User: The target is a TIGR02444 family protein from Shewanella gelidii: MEQKVAKQLTLAPDLWQQCEQLYRNNPACFIAMQDQFGVNVNLFLLAVYLDGDDHRQSEANPISLSSEQWQELSLAVTPWDTSMLIPYRTIRRTGKSQLTAEQYQQMLEVELMLERKSQQLISNAMRTFTLPIQHQQQATATTDSNVKQYLQLLIQPEPAFKFWQQNLTTFD

The starting design is a 74-residue minibinder: SEEERIYLAVKRLAEEFLAEISSGKYNDKSSSQLKALFEQKLAENGYTWEQFIEAIMMDEDDDLRDLFRIIMSN

Structure prediction before any mutation:
Amino acid sequence: MEQKVAKQLTLAPDLWQQCEQLYRNNPACFIAMQDQFGVNVNLFLLAVYLDGDDHRQSEANPISLSSEQWQELSLAVTPWDTSMLIPYRTIRRTGKSQLTAEQYQQMLEVELMLERKSQQLISNAMRTFTLPIQHQQQATATTDSNVKQYLQLLIQPEPAFKFWQQNLTTFD
Amino acid sequence: SEEERIYLAVKRLAEEFLAEISSGKYNDKSSSQLKALFEQKLAENGYTWEQFIEAIMMDEDDDLRDLFRIIMSN
């Protein structure tokens, strides 16, 4: 019997809170990635989080997902976002001139539920992943970053990656 | 306009409260406790929860919605 040393991925309990903080630090960049290149903001935030320049100060063992794992995350969340979340935002925005504040708050609460479902779908798919054998990632120089791997799912990965790299060099 | 003035004032209060949350000041608070604290901050400055929601209606993409998400989450 062949012994596997790979472990199921353990997610930080505040993963999405940390991703939202990354968004708050530079929202114009994340909006541009979404609007110009079609990224899913939750997936892209996750990729940035896992690559973690800020995060590396607090983690000893960064996580690197494979191209196939990024495809699996995209498949897990994209149908929900496309069929439910994005159309719901349009409904809320279109209707706002006809709503009271109380009614609008109810729509915001529903949207929050839909956003949590998107994040849950991503987290649930990640929990099925196995990490590589613990010594396998010592040669991470041969493994592309999570951002680069996620962006390969786009129609135009190279312009998106160049745009992101330019924004990295303007970070202080 | 009066509506724009209220929006800007409420937005400033929300941004200030978000900064306090981010600094760790309220790390021991639940979302419902944060909501109560923000409602108190609004009331102390002469504003209501309804005015906060109205401000969100004026500004679709920013700190106001982020604060709503934080204090209304479970």

Where do they meet?

Expert: Binder helices 3 and 4 lie against a target helix bearing Ala101, Tyr104, Gln105, Leu108 and Leu112. The loop between them faces target Arg93 and Lys96, and helix 1 reaches target Gln21 and Arg24. All structures and binding outcomes here are computed, not measured. Each variant is compared with the parent, the best design so far.

User: Binder Glu60 forms salt bridges with target Arg93 and Lys96, and Phe68 rests on target Gln105, Leu108 and Glu109. What happens to binding with Glu60Met + Phe68Ala?

Expert: Binding probably deteriorates. Met60 finds no steady partner and Ala68 only grazes target Leu108. Losing either the charge pairing or the ring's packing could be responsible.

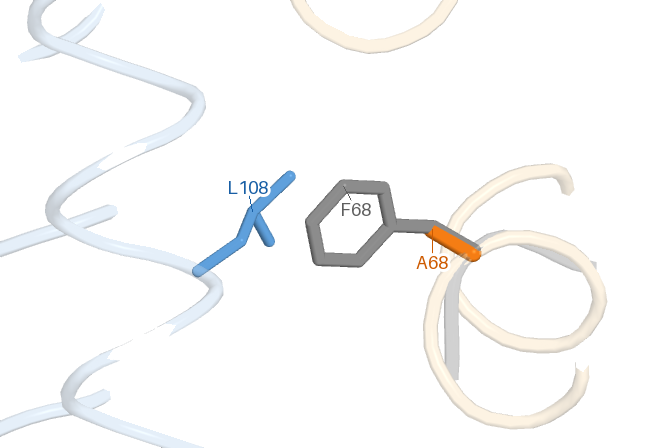
Phe68Ala near target Leu108, with the old binder overlaid on the new pose, the old side chain gray, the new orange and target residues blue. These views use one predicted model apiece and draw its polar contacts as dashes; the text goes by what most predictions agree on, which may be fewer bonds.

User: Binder Arg69 lies against target Leu112 and pairs with Glu115. Would Phe68Ala + Arg69Ser be a gain or a loss?

Expert: A predicted loss. Ala68 has no stable contact, and Ser69 hardly reaches Arg69's partners. Both seem too short to cover the target's leucines.

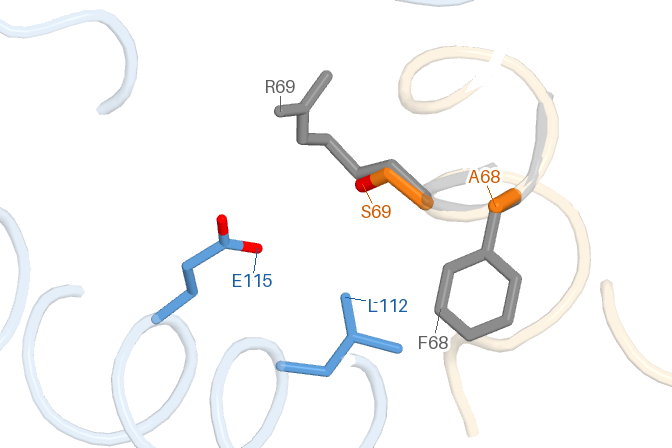
Phe68Ala + Arg69Ser near target Leu112 and Glu115, with the old binder overlaid on the new pose.

User: Binder Asp66 only brushes target Tyr23 and Arg24. Verdict on Asp66Glu + Phe68Ile?

Expert: Detrimental, by prediction. Glu66 gains a hydrogen bond to target Tyr23, but Ile68 just skims target Leu108 and Leu112. Hydrophobicity alone may not replace the ring's broad face.

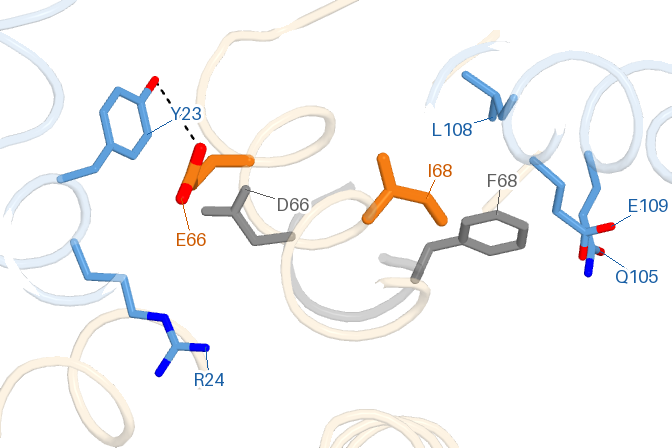
Asp66Glu + Phe68Ile with target Tyr23, Arg24, Gln105, Leu108 and Glu109.

User: Binder Ser22 hydrogen-bonds to target Gln21 and Arg24, while Ile53 nestles against target Ala101, Tyr104 and Gln105. What's the likely effect of Ser22His + Ile53Tyr?

Expert: Likely a large loss in binding. The binder shifts, with His22 meeting target Pro27 and the Arg24 backbone. Tyr53 keeps only target Gln105, suggesting it is too bulky for isoleucine's niche.

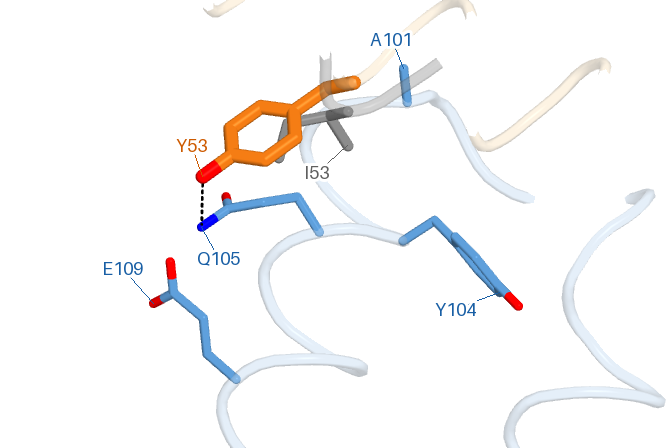
Ile53Tyr with target Ala101, Tyr104, Gln105 and Glu109.

User: Binder Glu54 grazes target Ala101. Met57 leans on target Tyr104 and makes a backbone hydrogen bond to Lys96. Does Glu54Gln + Met57Glu make the binder less effective?

Expert: Yes, much less effective in the prediction. Gln54 settles against target Ala101, while Glu57 keeps the backbone bond but leaves target Tyr104 for Lys96. A charge may be costly in this partly nonpolar spot.

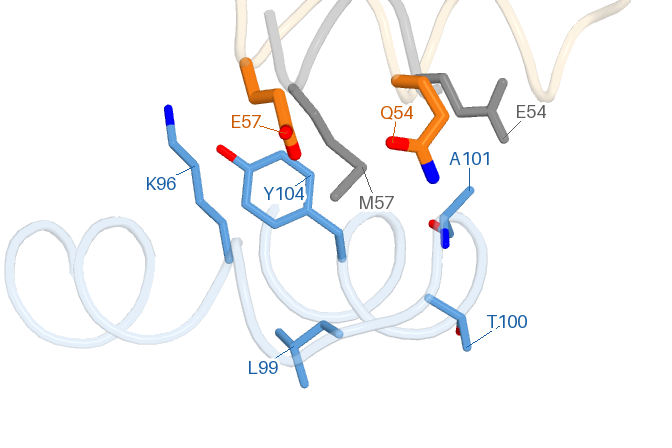
Glu54Gln + Met57Glu with target Lys96, Ala101, Tyr104 and neighbors.

User: What happens with Met57Tyr + Arg69Tyr, replacing the residues on target Tyr104 and Leu112?

Expert: Binding probably weakens. Tyr57 contacts target Lys96 and Tyr104. Tyr69 covers target Leu108 and Leu112 and hydrogen-bonds to Glu111, but gives up the Glu115 salt bridge. With so much new packing, the contacts don't clearly explain the decline.

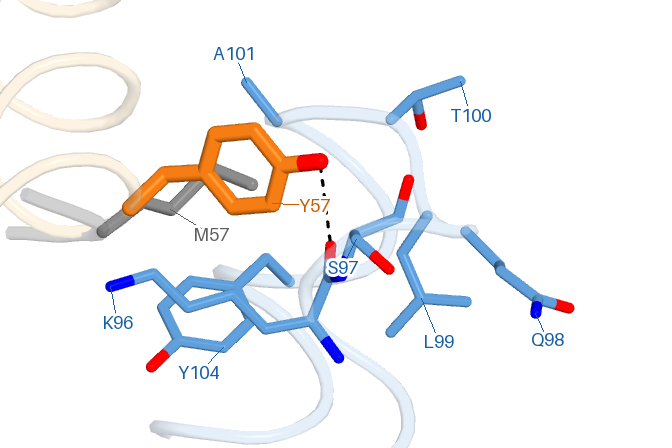
Met57Tyr with target Lys96, Tyr104 and neighbors.

User: Binder Glu50 lightly touches target Ala101, and Phe68 sits over target Leu108. Is Glu50Asp + Phe68Arg a gain or a loss?

Expert: A large predicted loss. Asp50 remains peripheral, but the binder moves. Arg68 retains target Leu108 while approaching Arg92, so repulsion plausibly adds to the cost of losing the ring.

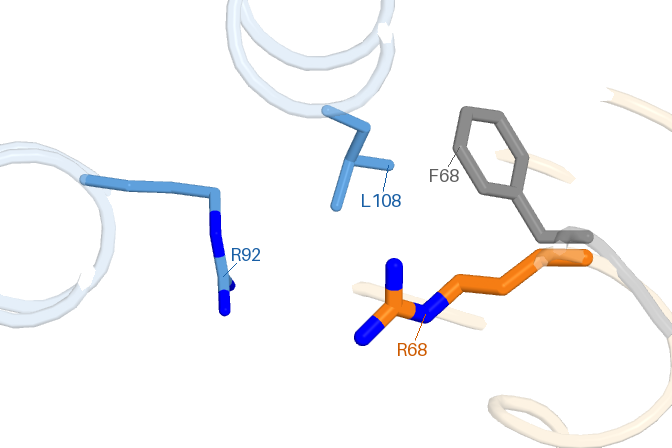
Phe68Arg near target Arg92 and Leu108, with the old binder overlaid on the new pose.

User: Verdict on Met57Glu + Glu60Trp, changing the Tyr104 contact and the loop's salt bridges?

Expert: Strongly detrimental, as modelled. The pose shifts and Trp60 has no lasting contact. Glu57 touches target Tyr104 this time, so its charge is a more consistent suspect than lost packing, though neither mutation is tested alone.

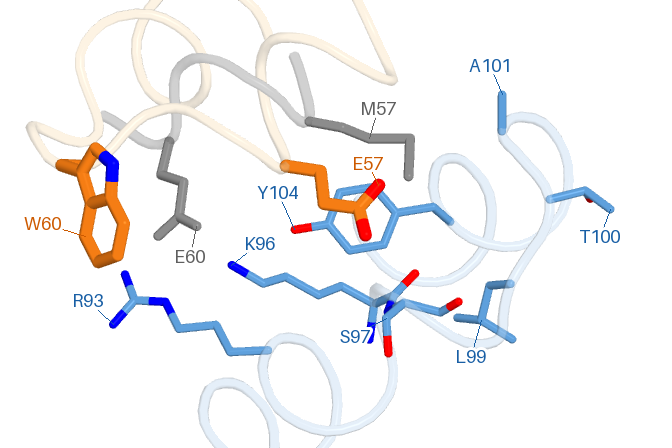
Met57Glu + Glu60Trp with target Arg93, Lys96, Tyr104 and neighbors.

User: What's the likely effect of Ile53Glu + Glu60Asp, at the residues facing target Tyr104 and Arg93?

Expert: Likely a large loss. The binder repositions, Glu53 holds only target Gln105, and Asp60 loses both salt bridges. A carboxylate presumably suits the nonpolar niche poorly, and aspartate may lack glutamate's reach.

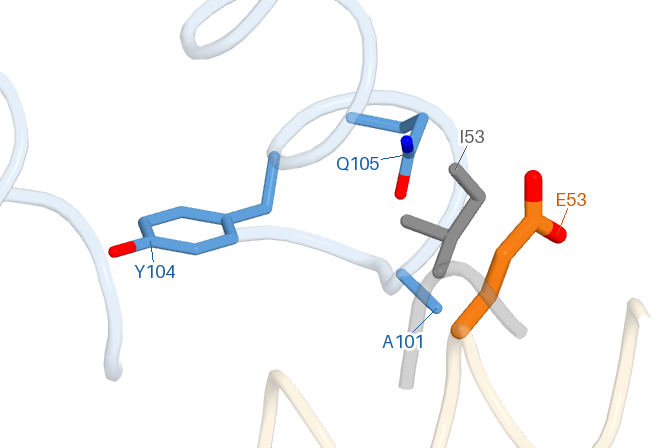
Ile53Glu with target Ala101, Tyr104 and Gln105.

User: Binder Arg65 pairs with target Glu111 and Glu115 but lies near Arg89, Arg92 and Arg93. Met72 rests on target Glu109. Does Arg65Trp + Met72Lys make the binder less effective?

Expert: No, it is predicted to be about equally effective. In a shifted pose, Trp65 lies on target Leu108, Glu111 and Leu112, and Lys72 pairs with target Glu109. These contacts and reduced repulsion may offset the lost salt bridges.

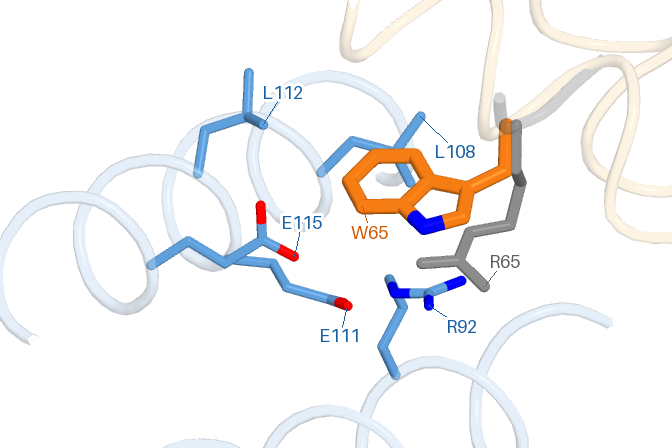
Arg65Trp near target Leu108, Glu111, Leu112 and Glu115, with the old binder overlaid on the new pose.

User: What happens with Met57Pro + Arg69Glu, at the residues contacting target Tyr104 and Glu115?

Expert: Binding probably deteriorates sharply. No reliable pose emerges, so explanations are tentative: proline could distort helix 3, and target Glu115 could repel Glu69.

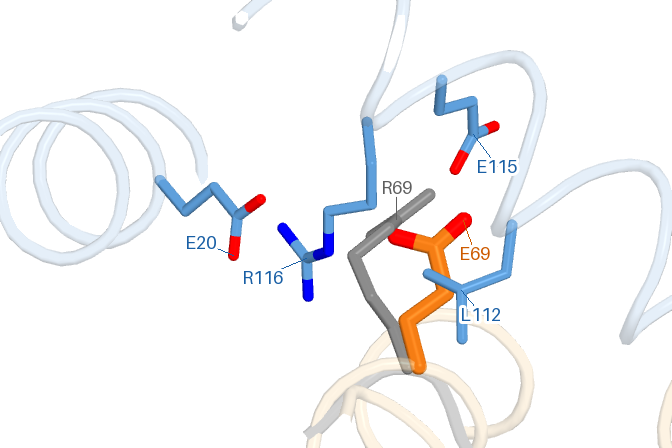
Arg69Glu near target Glu20, Leu112, Glu115 and Arg116, with the variant overlaid on the parent's pose.

User: Binder Trp49 touches and hydrogen-bonds to target Gln105, and Met57 lies on target Tyr104. Would Trp49Phe + Met57Gln be a gain or a loss?

Expert: A predicted gain, making this the new parent. Phe49 scarcely touches target Gln105, but Gln57 stays on target Tyr104 and hydrogen-bonds to the backbone of Lys96 and Leu99. A neutral amide can donate to backbone carbonyls, as glutamate cannot, which may explain the gain, though Phe49 could contribute. Binder Glu60 loses its salt bridge to target Lys96, so that pairing appears dispensable.

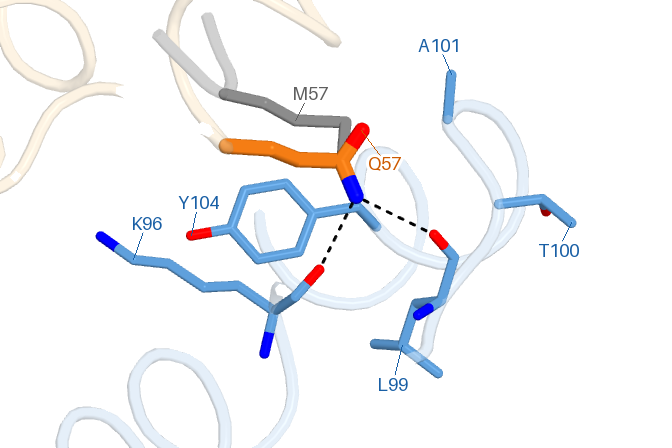
Met57Gln with target Lys96, Leu99, Tyr104 and neighbors.

User: In this parent, binder Leu18 has no steady contact, and Asp66 touches and hydrogen-bonds to target Tyr23. Verdict on Leu18Gln + Asp66Pro?

Expert: Beneficial by prediction, and both are carried into the parent. Gln18 hydrogen-bonds to the target's Arg24 backbone and meets Pro27, while Pro66 sits against target Tyr23 and Pro27. Binder Leu34 also reaches target Arg24, and Arg69 bonds to target Asn42. A closer fit around this second patch seems to help, though the credit can't be divided.

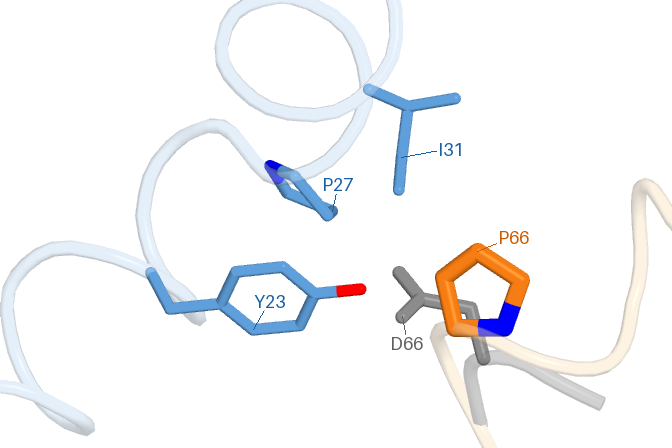
Asp66Pro with target Tyr23, Pro27 and Ile31.

User: Binder Arg65 still pairs with target Glu111 and Glu115, and Ile70 lies against target Tyr23, Arg24 and Pro27. What's the likely effect of Arg65Asn + Ile70Asp?

Expert: Likely a large loss, with no dependable pose. Asn65 presumably offers neither salt bridges nor broad packing, and Asp70 would bring charge to a largely nonpolar contact.

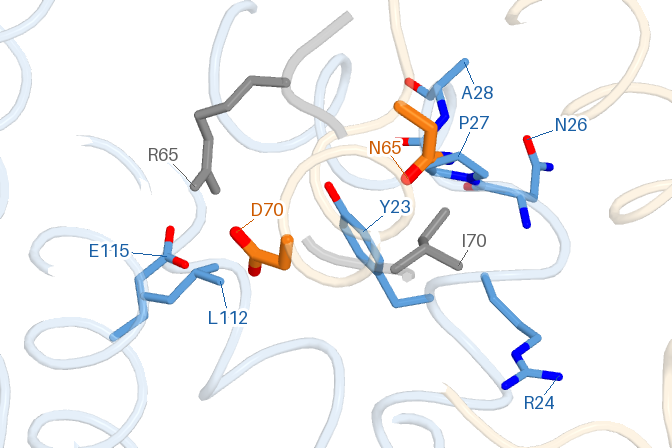
Arg65Asn + Ile70Asp near target Tyr23, Arg24, Pro27 and Glu115, with the variant overlaid on the parent's pose.

User: Binder Lys29 makes a backbone hydrogen bond to target Arg24, and Gln57 engages target Lys96, Leu99 and Tyr104. Does Lys29Tyr + Gln57Gly make the binder less effective?

Expert: Yes, it is expected to be less effective. Tyr29 preserves its bond, but Gly57 keeps only a backbone bond to target Lys96. That points to the glutamine side chain mattering, although glycine may also loosen the helix.

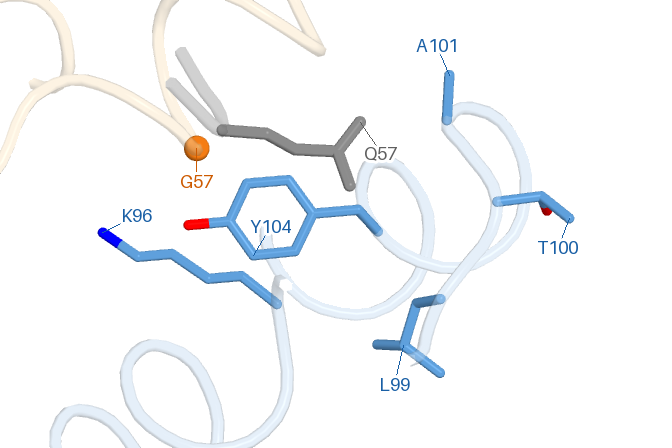
Gln57Gly with target Lys96, Leu99, Tyr104 and neighbors.

User: Binder Phe68 now also covers target Leu112, and Ile70 sits on the Tyr23 patch. What happens with Phe68Ala + Ile70Glu?

Expert: Binding probably falls steeply. Ala68 loses its contacts, and Glu70 pairs with target Arg24 but abandons Tyr23 and Pro27. The salt bridge apparently can't repay packing lost on both patches.

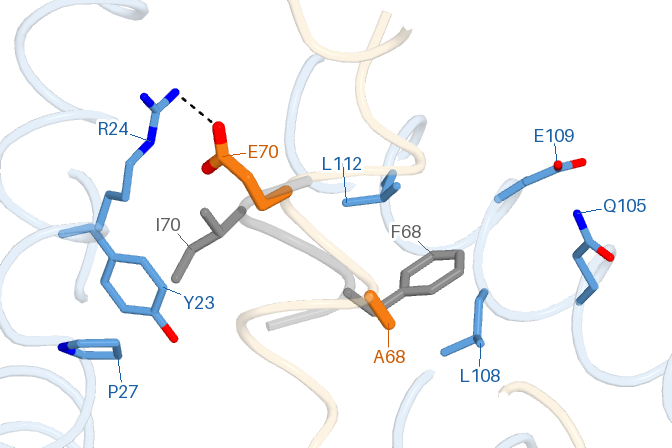
Phe68Ala + Ile70Glu with target Tyr23, Arg24, Pro27, Leu108 and Leu112.

User: Binder Ser31 grazes target Arg24, and Arg65 bridges target Glu111 and Glu115. Is Ser31Gln + Arg65Lys a gain or a loss?

Expert: Neither, in the prediction, so the parent stays. Gln31 remains marginal, and Lys65 reproduces arginine's salt bridges and its proximity to target Arg89 and Arg92. Either long cation seems to serve.

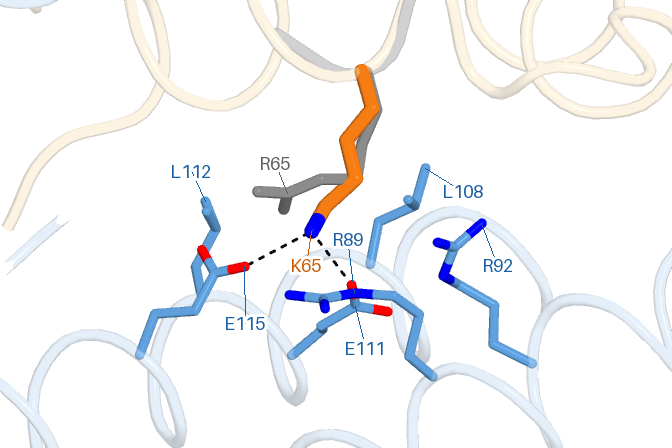
Arg65Lys with target Arg89, Arg92, Glu111, Glu115 and neighbors.

User: Which design is best overall, and what does this target want?

Expert: The best carries Leu18Gln + Trp49Phe + Met57Gln + Asp66Pro, with a confidently modelled interface and much better predicted binding than the start: SEEERIYLAVKRLAEEFQAEISSGKYNDKSSSQLKALFEQKLAENGYTFEQFIEAIQMDEDDDLRPLFRIIMSN

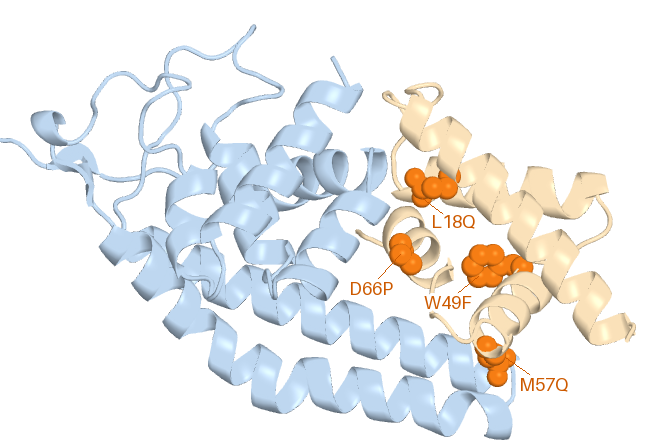
The final complex, with the target pale blue, the binder pale orange and the changed side chains as orange spheres.

The predictions favor nonpolar anchors at the binder's center: Ile53 against target Ala101 and Tyr104, and aromatic Phe68 over target Leu108 and Leu112. On the target's Tyr23 and Pro27 patch they favor binder Pro66 and Ile70. Around these, neutral Gln18 and Gln57 combine packing with hydrogen bonds to the target's backbone.

Charge fits at the rim. The binder's acidic loop, including Glu60 and Asp62, faces target Arg92 and Arg93, while Arg69 reaches target Glu20 and Asn42. Binder position 65 accepts arginine or lysine beside target Glu111 and Glu115, and possibly tryptophan.

Since mutations come in pairs, individual roles remain inferences. Still, the predictions argue against replacing Phe68 or Arg69, placing acids at binder positions 53, 57 or 70, crowding position 53 with an aromatic ring, and putting glycine or proline at 57.